Client: How does a small helical binder hold on to a surface that mixes oily side chains with negative charges? My target is an acyl carrier protein from Streptomyces.

Target sequence: MDRVQITETVRECVTELIGTTAFSDDDLLADHGLDSLAGVELTLNLEDRFDITFGDDELSFEHFSKVDTIVGLIEAKLGRTVPG

Starting binder: QEEEEEELSAEERARRHARRAERILRRVERKLRRRKGVSPGEIEAEKARVRRRIEEFDRELRAAA

Co-folded model of the target and the binder:
Amino acid sequence: MDRVQITETVRECVTELIGTTAFSDDDLLADHGLDSLAGVELTLNLEDRFDITFGDDELSFEHFSKVDTIVGLIEAKLGRTVPG
Amino acid sequence: QEEEEEELSAEERARRHARRAERILRRVERKLRRRKGVSPGEIEAEKARVRRRIEEFDRELRAAA
Repeated sequence: MDRVQITETVRECVTELIGTTAFSDDDLLADHGLDSLAGVELTLNLEDRFDITFGDDELSFEHFSKVDTIVGLIEAKLGRTVPG
Repeated sequence: QEEEEEELSAEERARRHARRAERILRRVERKLRRRKGVSPGEIEAEKARVRRRIEEFDRELRAAA
């Protein structure tokens, strides 16, 4: 799964929670109305979509503050199991 | 006056926050109950994990504000 596909999926999950696509990947999601509980819902939705589990040490608000940082975290977790 | 409004608004925010948090935990429980072989103990462990996640995000957002 490449970074473009991961980004599209993450943006879909964010859009479902904040109701708009008017944000860039390096915007602070809190500036677009993502509060703490929406952030938790986002992490649960992402775990579902990617079939992964975020560890407690990975669950900082800093990691989930922007689409780009979320994508990087997911990419690292998926990259640990290289197909082939 | 301002102090009274802040106090009431804070209480309202806390109640709404608690209701939303409860809803999230119920969603987690419902999702796990649909899976085969998930025991009540496993459901409670996952709810506890999600509760800790809520508390951590709340703490971090409050510190950033």

Consultant: It has to cover the nonpolar parts without stranding charges away from water. Every structure and outcome here is computed, with effects judged by comparing predicted interfaces, and nothing is measured.

The binder's first helix lays H17, R20 and I24 against target L37, while R20, R27 and K31 form salt bridges with target D35, E41 and D48. Its second helix covers target V40, L44, L59 and F61. This design is our initial incumbent, the best so far, on which each variant is built and against which it is judged.

Client: What happens with R27->E/K31->Y/V50->D in the binder?

Consultant: It is a far poorer predicted binder, with no reliable placement on the target. The replacements remove the positive partners of target E41 and D48 and put a charge where V50 met target L44. Repulsion from this acidic surface is a plausible cause.

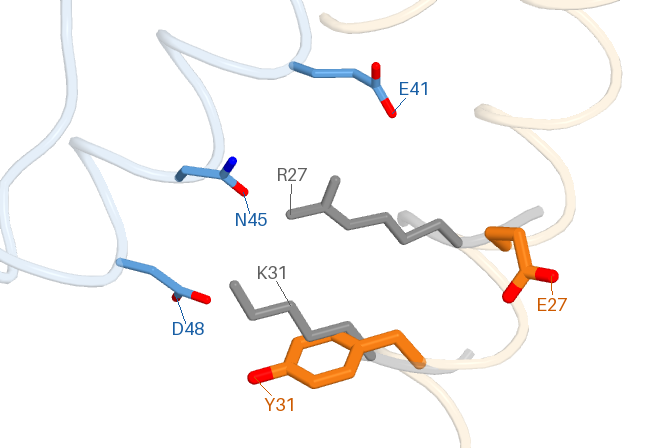
K31->Y/R27->E laid onto the earlier pose near target E41, N45 and D48, with old side chains gray, new ones orange and target residues blue. Here and below, any dashes link polar atoms that lie close in one sampled model; the text follows the consensus of the predictions, so the two can differ.

Client: And I54->V/F57->E?

Consultant: This too is a far poorer predicted binder, and its position is uncertain. Binder I54 touched target L37 and V40, while the F57 ring lay among target G39, V40, T43, L59 and F61. Valine shortens the first contact, and burying glutamate in place of the ring is probably costly.

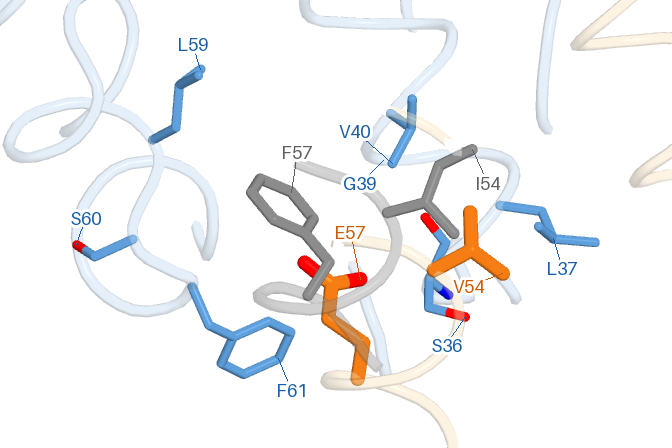
F57->E/I54->V near target L37, V40, L59 and F61.

Client: How about K31->Q/I54->L?

Consultant: The result is a much poorer predicted binder, again without a trustworthy pose. Glutamine cannot keep the salt bridge to target D48, and leucine branches differently against target L37 and V40. Either change could be responsible.

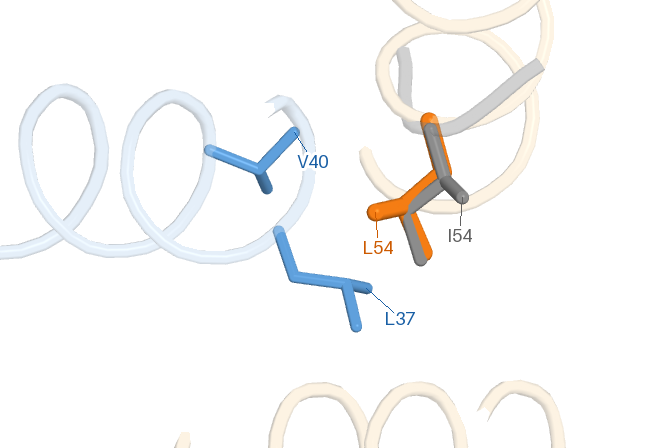
I54->L beside target L37 and V40.

Client: What about K31->E/F57->Q?

Consultant: Another far poorer predicted binder, with no dependable placement. The charge that faced target D48 is reversed, and a polar amide replaces the ring over target V40. I suspect the pair spoils both charge pairing and nonpolar burial.

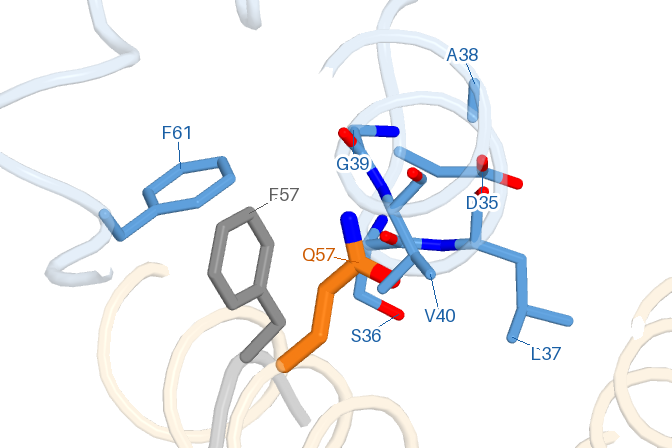
F57->Q laid onto the earlier pose near target S36, G39, V40 and F61.

Client: Suppose we take R35->K/R49->I/F57->L.

Consultant: That is a poorer predicted binder, and the pose shifts. Binder L57 reaches only target S36 and F61, I49 gives up the salt bridge to target E47, and position 35 stays marginal. Binder R27 gains a bridge to target D48, but V50 leaves target L44 and R52 loses target D56. The smaller side chain may anchor the helix less well.

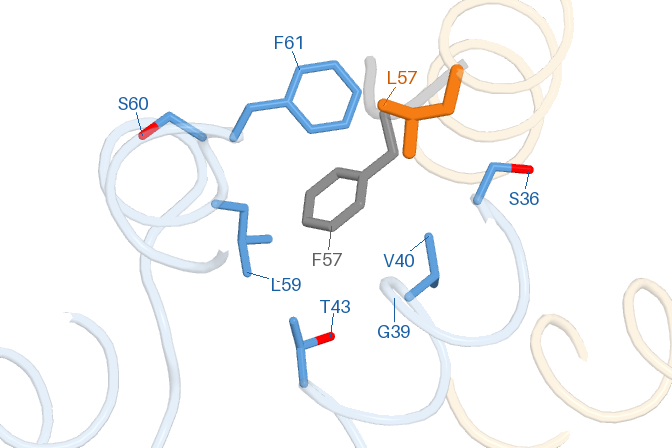
F57->L near target S36, V40, L59 and F61.

Client: And R27->G/F57->I?

Consultant: It comes out a poorer predicted binder. Glycine forfeits the salt bridge to target E41 and the hydrogen bond to target N45, while isoleucine keeps only target S36 and V40. Being nonpolar may not be enough at 57, though the lost arginine clouds that reading.

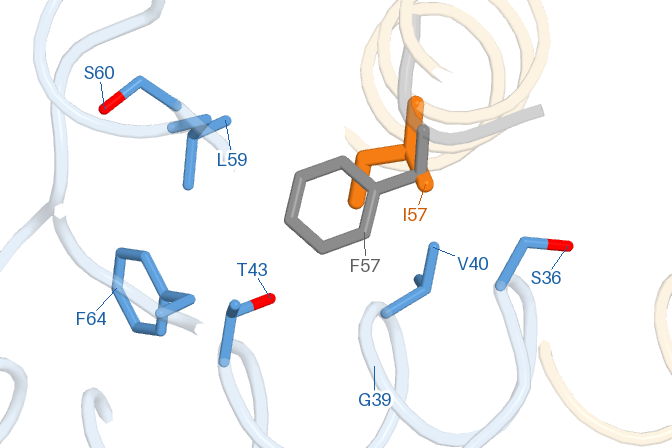
F57->I near target S36, V40, T43 and L59.

Client: What does R52->P/F57->Y do?

Consultant: It makes a far poorer predicted binder whose pose cannot be trusted. Proline removes the salt bridge to target D56 and probably disrupts the second helix. Tyrosine adds a hydroxyl in largely nonpolar surroundings, but cannot be judged separately.

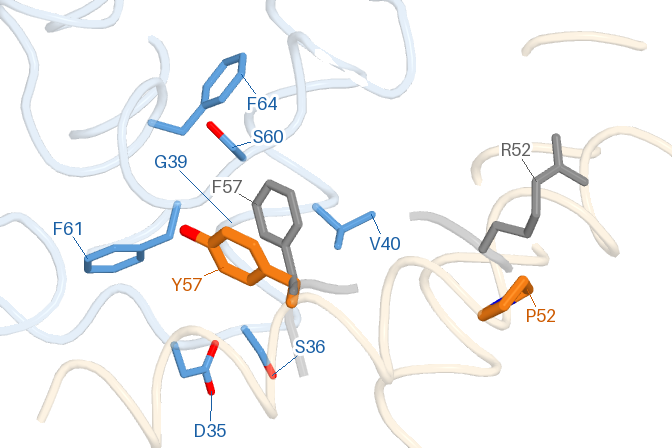
F57->Y/R52->P near target G39, V40, F61 and F64.

Client: How does R53->I/E56->R fare?

Consultant: It is a better predicted binder and becomes the incumbent. Binder I53 keeps contact with target V40 and L59, giving up the polar bonds to target T43 and E47. Binder E56 only grazed target L59, whereas R56 rests against it, hydrogen bonds to the backbone of target D56 and L59, and forms a salt bridge with that aspartate. The pair seems to match nonpolar and charged partners more closely.

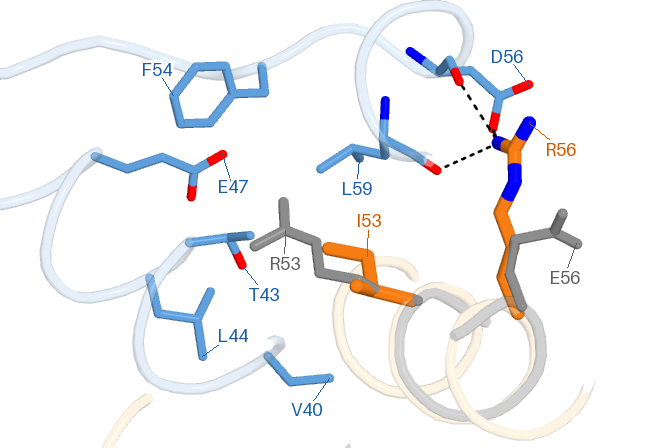
R53->I/E56->R near target V40, E47, D56 and L59.

Client: What about R35->K/L61->Y?

Consultant: A better predicted binder, so both replacements carry forward. Binder position 35 has no steady contact before or after. Binder Y61 keeps the leucine's contacts with target S36 and F61 and extends to target D35, although binder F57 leaves target S36. The broader ring is the likelier contributor.

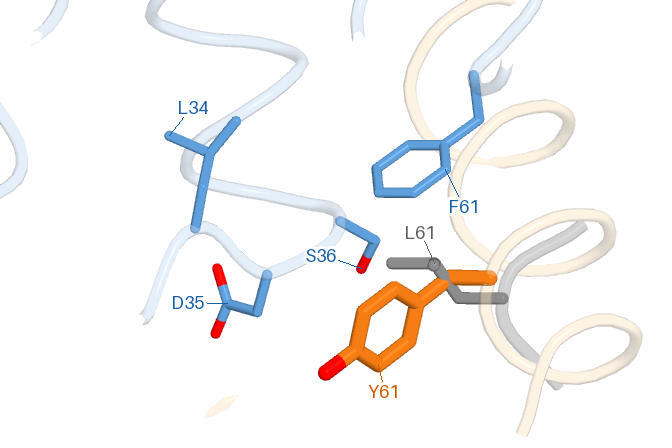
L61->Y near target D35, S36 and F61.

Client: And F57->M/Y61->H?

Consultant: That gives a far poorer predicted binder. Binder F57 spanned target G39, V40, T43, L59, S60, F61 and F64, of which methionine retains just V40. Histidine loses target D35. New polar bonds from binder R20 and R49 apparently cannot offset the lost coverage.

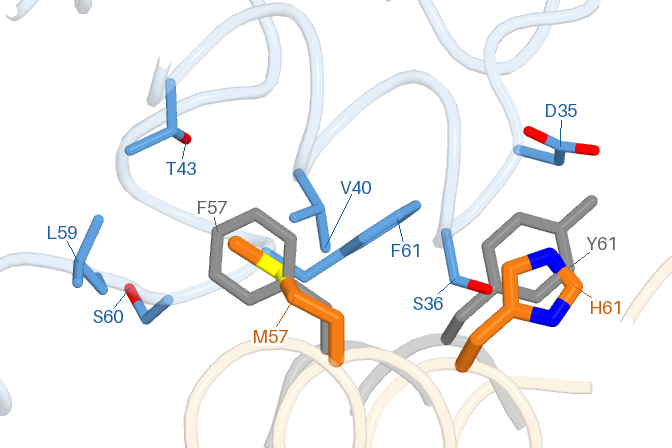
F57->M/Y61->H near target D35, V40, L59 and F61.

Client: What of I53->R/R56->A/E60->R?

Consultant: The variant is a poorer predicted binder. Binder R53 recovers its bonds to target T43 and E47, but A56 makes no steady contact and R60 lacks the glutamate's hydrogen bond to the backbone of target F61. Binder F57 also slips from target S60 and F61. This suggests that the grip along this target backbone outweighs the restored salt bridge.

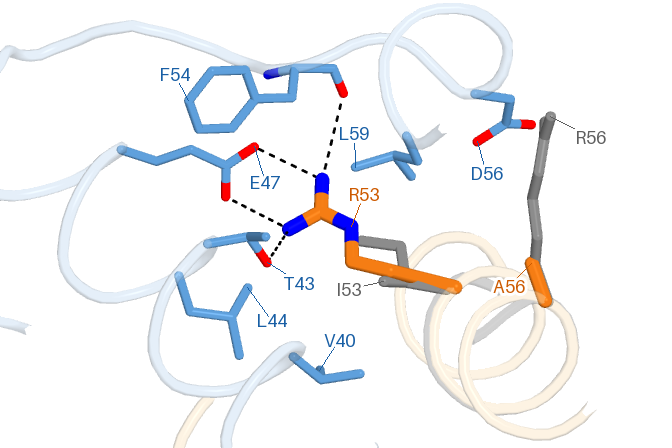
I53->R/R56->A near target T43, E47, D56 and L59.

Client: How about D58->T/A64->L?

Consultant: This one is a better predicted binder and takes over as incumbent. Binder T58 only brushes target S36 and L37, surrendering the aspartate's hydrogen bond to the serine. Binder L64 reaches target F61, which alanine did not. Extra nonpolar cover may account for the gain, as may shedding a negative charge.

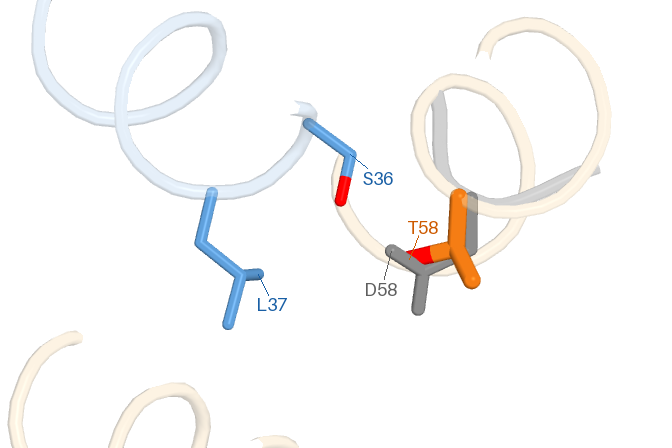
D58->T beside target S36 and L37.

Client: And R20->M/R27->E/F57->W?

Consultant: It is a much poorer predicted binder. Tryptophan keeps most of the phenylalanine's neighbours and hydrogen bonds to target T43. However, the salt bridges to target D35 and E41 vanish, and binder A21 and I54 leave target L37. Those losses could explain the result without the larger ring being at fault.

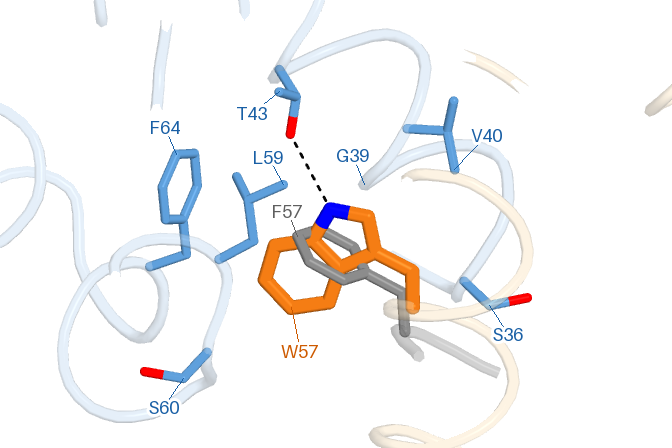
F57->W near target V40, T43, L59 and F64.

Client: What happens with T58->I/Y61->M?

Consultant: We get a far poorer predicted binder. Methionine still meets target D35, S36 and F61, and isoleucine skims target S36. Binder A21 loses target L37, but such small contact changes do not explain so large a drop.

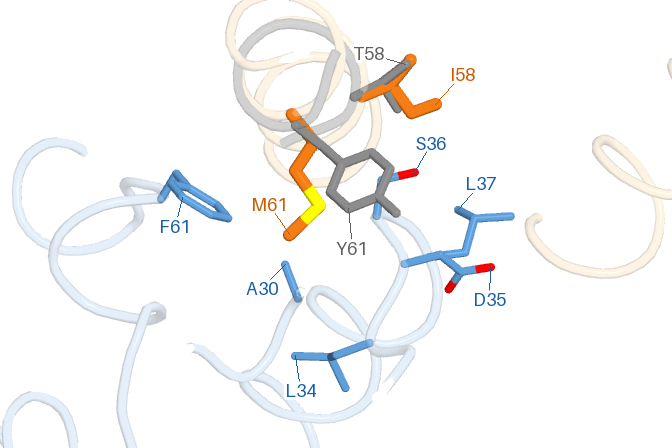
Y61->M/T58->I near target D35, S36, L37 and F61.

Client: Consider R20->K/T58->E/L64->F.

Consultant: That is a poorer predicted binder. Lysine preserves the contacts with target D35 and L37, and F64 on the binder adds target L28 and S65, but binder F57 loses target L59. Binder E58 hardly reaches target S36 and adds negative charge near an acidic surface. The larger side chain at 64 may unsettle the central packing.

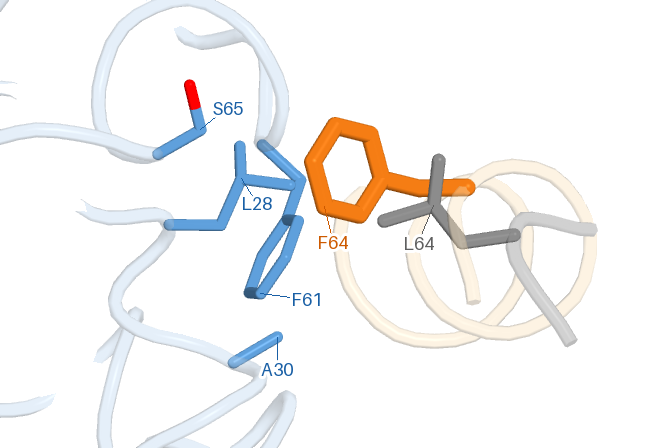
L64->F near target L28, F61 and S65.

Client: And H17->R/Y61->L?

Consultant: A far poorer predicted binder. Binder R17 stays on target L37 and adds a hydrogen bond to target S36, while binder L61 has the same partners as tyrosine. The contacts leave this unexplained, although the earlier gain involving tyrosine hints that its ring matters.

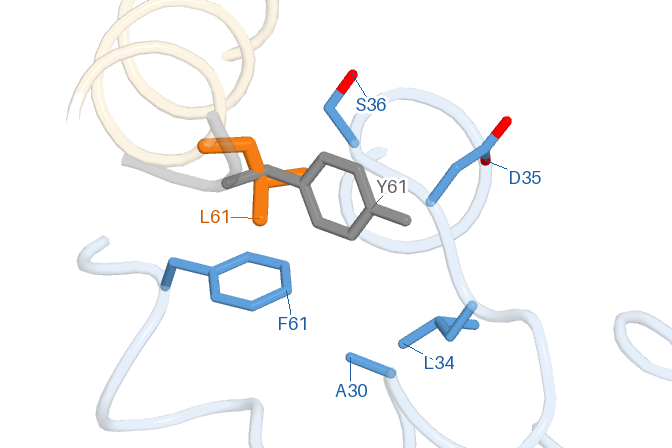
Y61->L near target D35, S36 and F61.

Client: What about R20->Y/I54->D/F57->K?

Consultant: It proves a far poorer predicted binder. Tyrosine trades the salt bridge to target D35 for a hydrogen bond to target E41. Aspartate scarcely reaches target V40, and lysine abandons target L59, F61 and F64. Even on an acidic target, positive charge seems unsuited to this nonpolar centre.

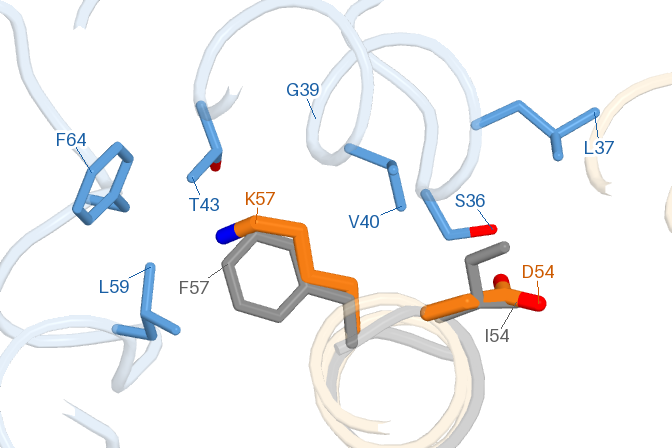
F57->K/I54->D near target L37, V40, L59 and F64.

Client: How does E46->V/E60->P/Y61->E compare?

Consultant: It is a much poorer predicted binder. Valine removes a like charge near target E47, but none of the new side chains holds a steady contact. Binder positions 60, 61 and 64 all release target F61, probably because proline distorts the helix and glutamate cannot stand in for a ring.

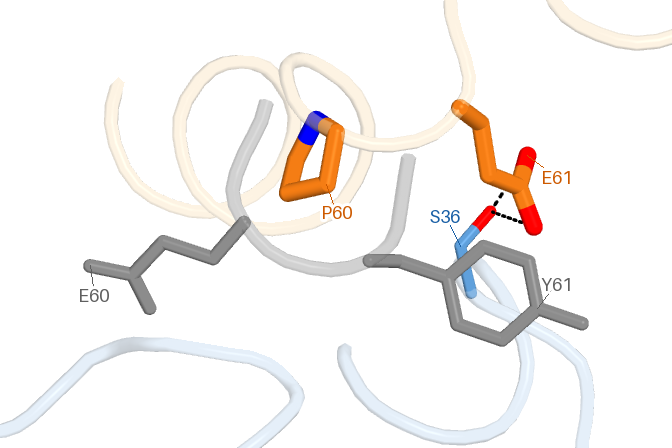
Y61->E/E60->P near target S36, with the old binder laid onto the new pose.

Client: And E3->I/E5->D/A65->Q?

Consultant: This is a better predicted binder and the new incumbent. None of these binder positions touches the target steadily before or after, so contacts do not explain the gain. Slightly less negative charge overall might help, but that is a guess.

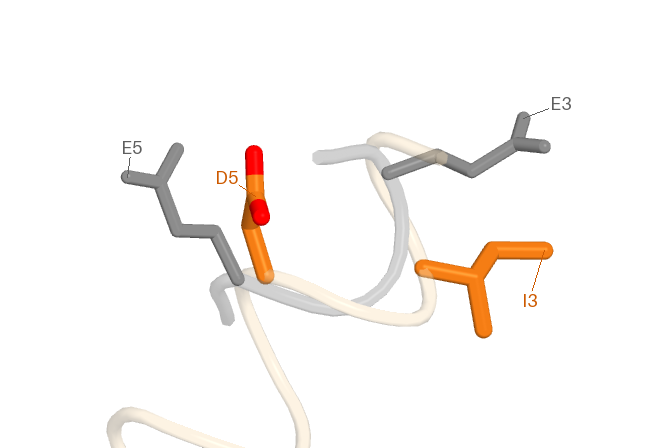
E3->I/E5->D with the old binder laid onto the new pose and no target residue close enough to be drawn.

Client: Which design comes out best overall?

Consultant: That incumbent, which carries E3->I/E5->D/R35->K/R53->I/E56->R/D58->T/L61->Y/A64->L/A65->Q. It is a far better predicted binder than the start, with a confidently modelled interface.

Final binder: QEIEDEELSAEERARRHARRAERILRRVERKLRRKKGVSPGEIEAEKARVRRIIERFTREYRALQ

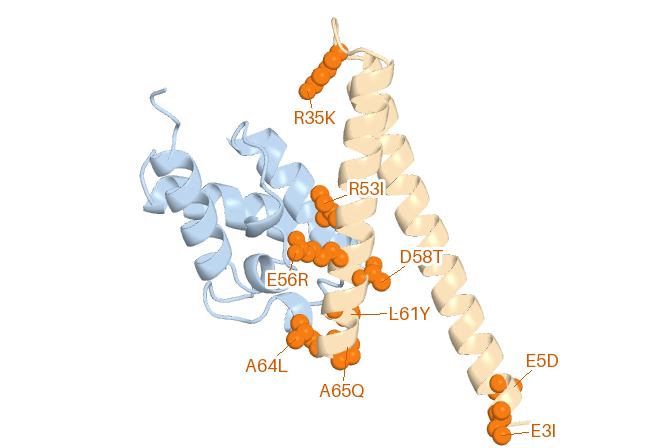
The whole final complex, with the target pale blue, the binder pale orange and side chains that differ from the start as orange spheres.

Client: So what does this target want from a binder?

Consultant: The predictions favor a nonpolar centre bordered by positive charges, though replacements always came in groups, so individual preferences are inferences. At the centre, binder F57 spans target V40, L59, F61 and F64, with I24, I53 and I54 also covering target V40 and V50 meeting target L44. Binder H17, A21, I24 and I54 surround target L37, while binder Y61 and L64 supply a ring and an aliphatic chain against target F61.

Around the edge, they favor binder R20, R27, K31 and R49 opposite target D35, E41, D48 and E47, respectively. Binder R56 bonds to the backbone of target D56 and L59, and binder E60 to that of target F61.

They argue against charged or smaller side chains at binder positions 54 and 57, giving up tyrosine at 61, acidic residues at 27 and 31, and proline within the second helix.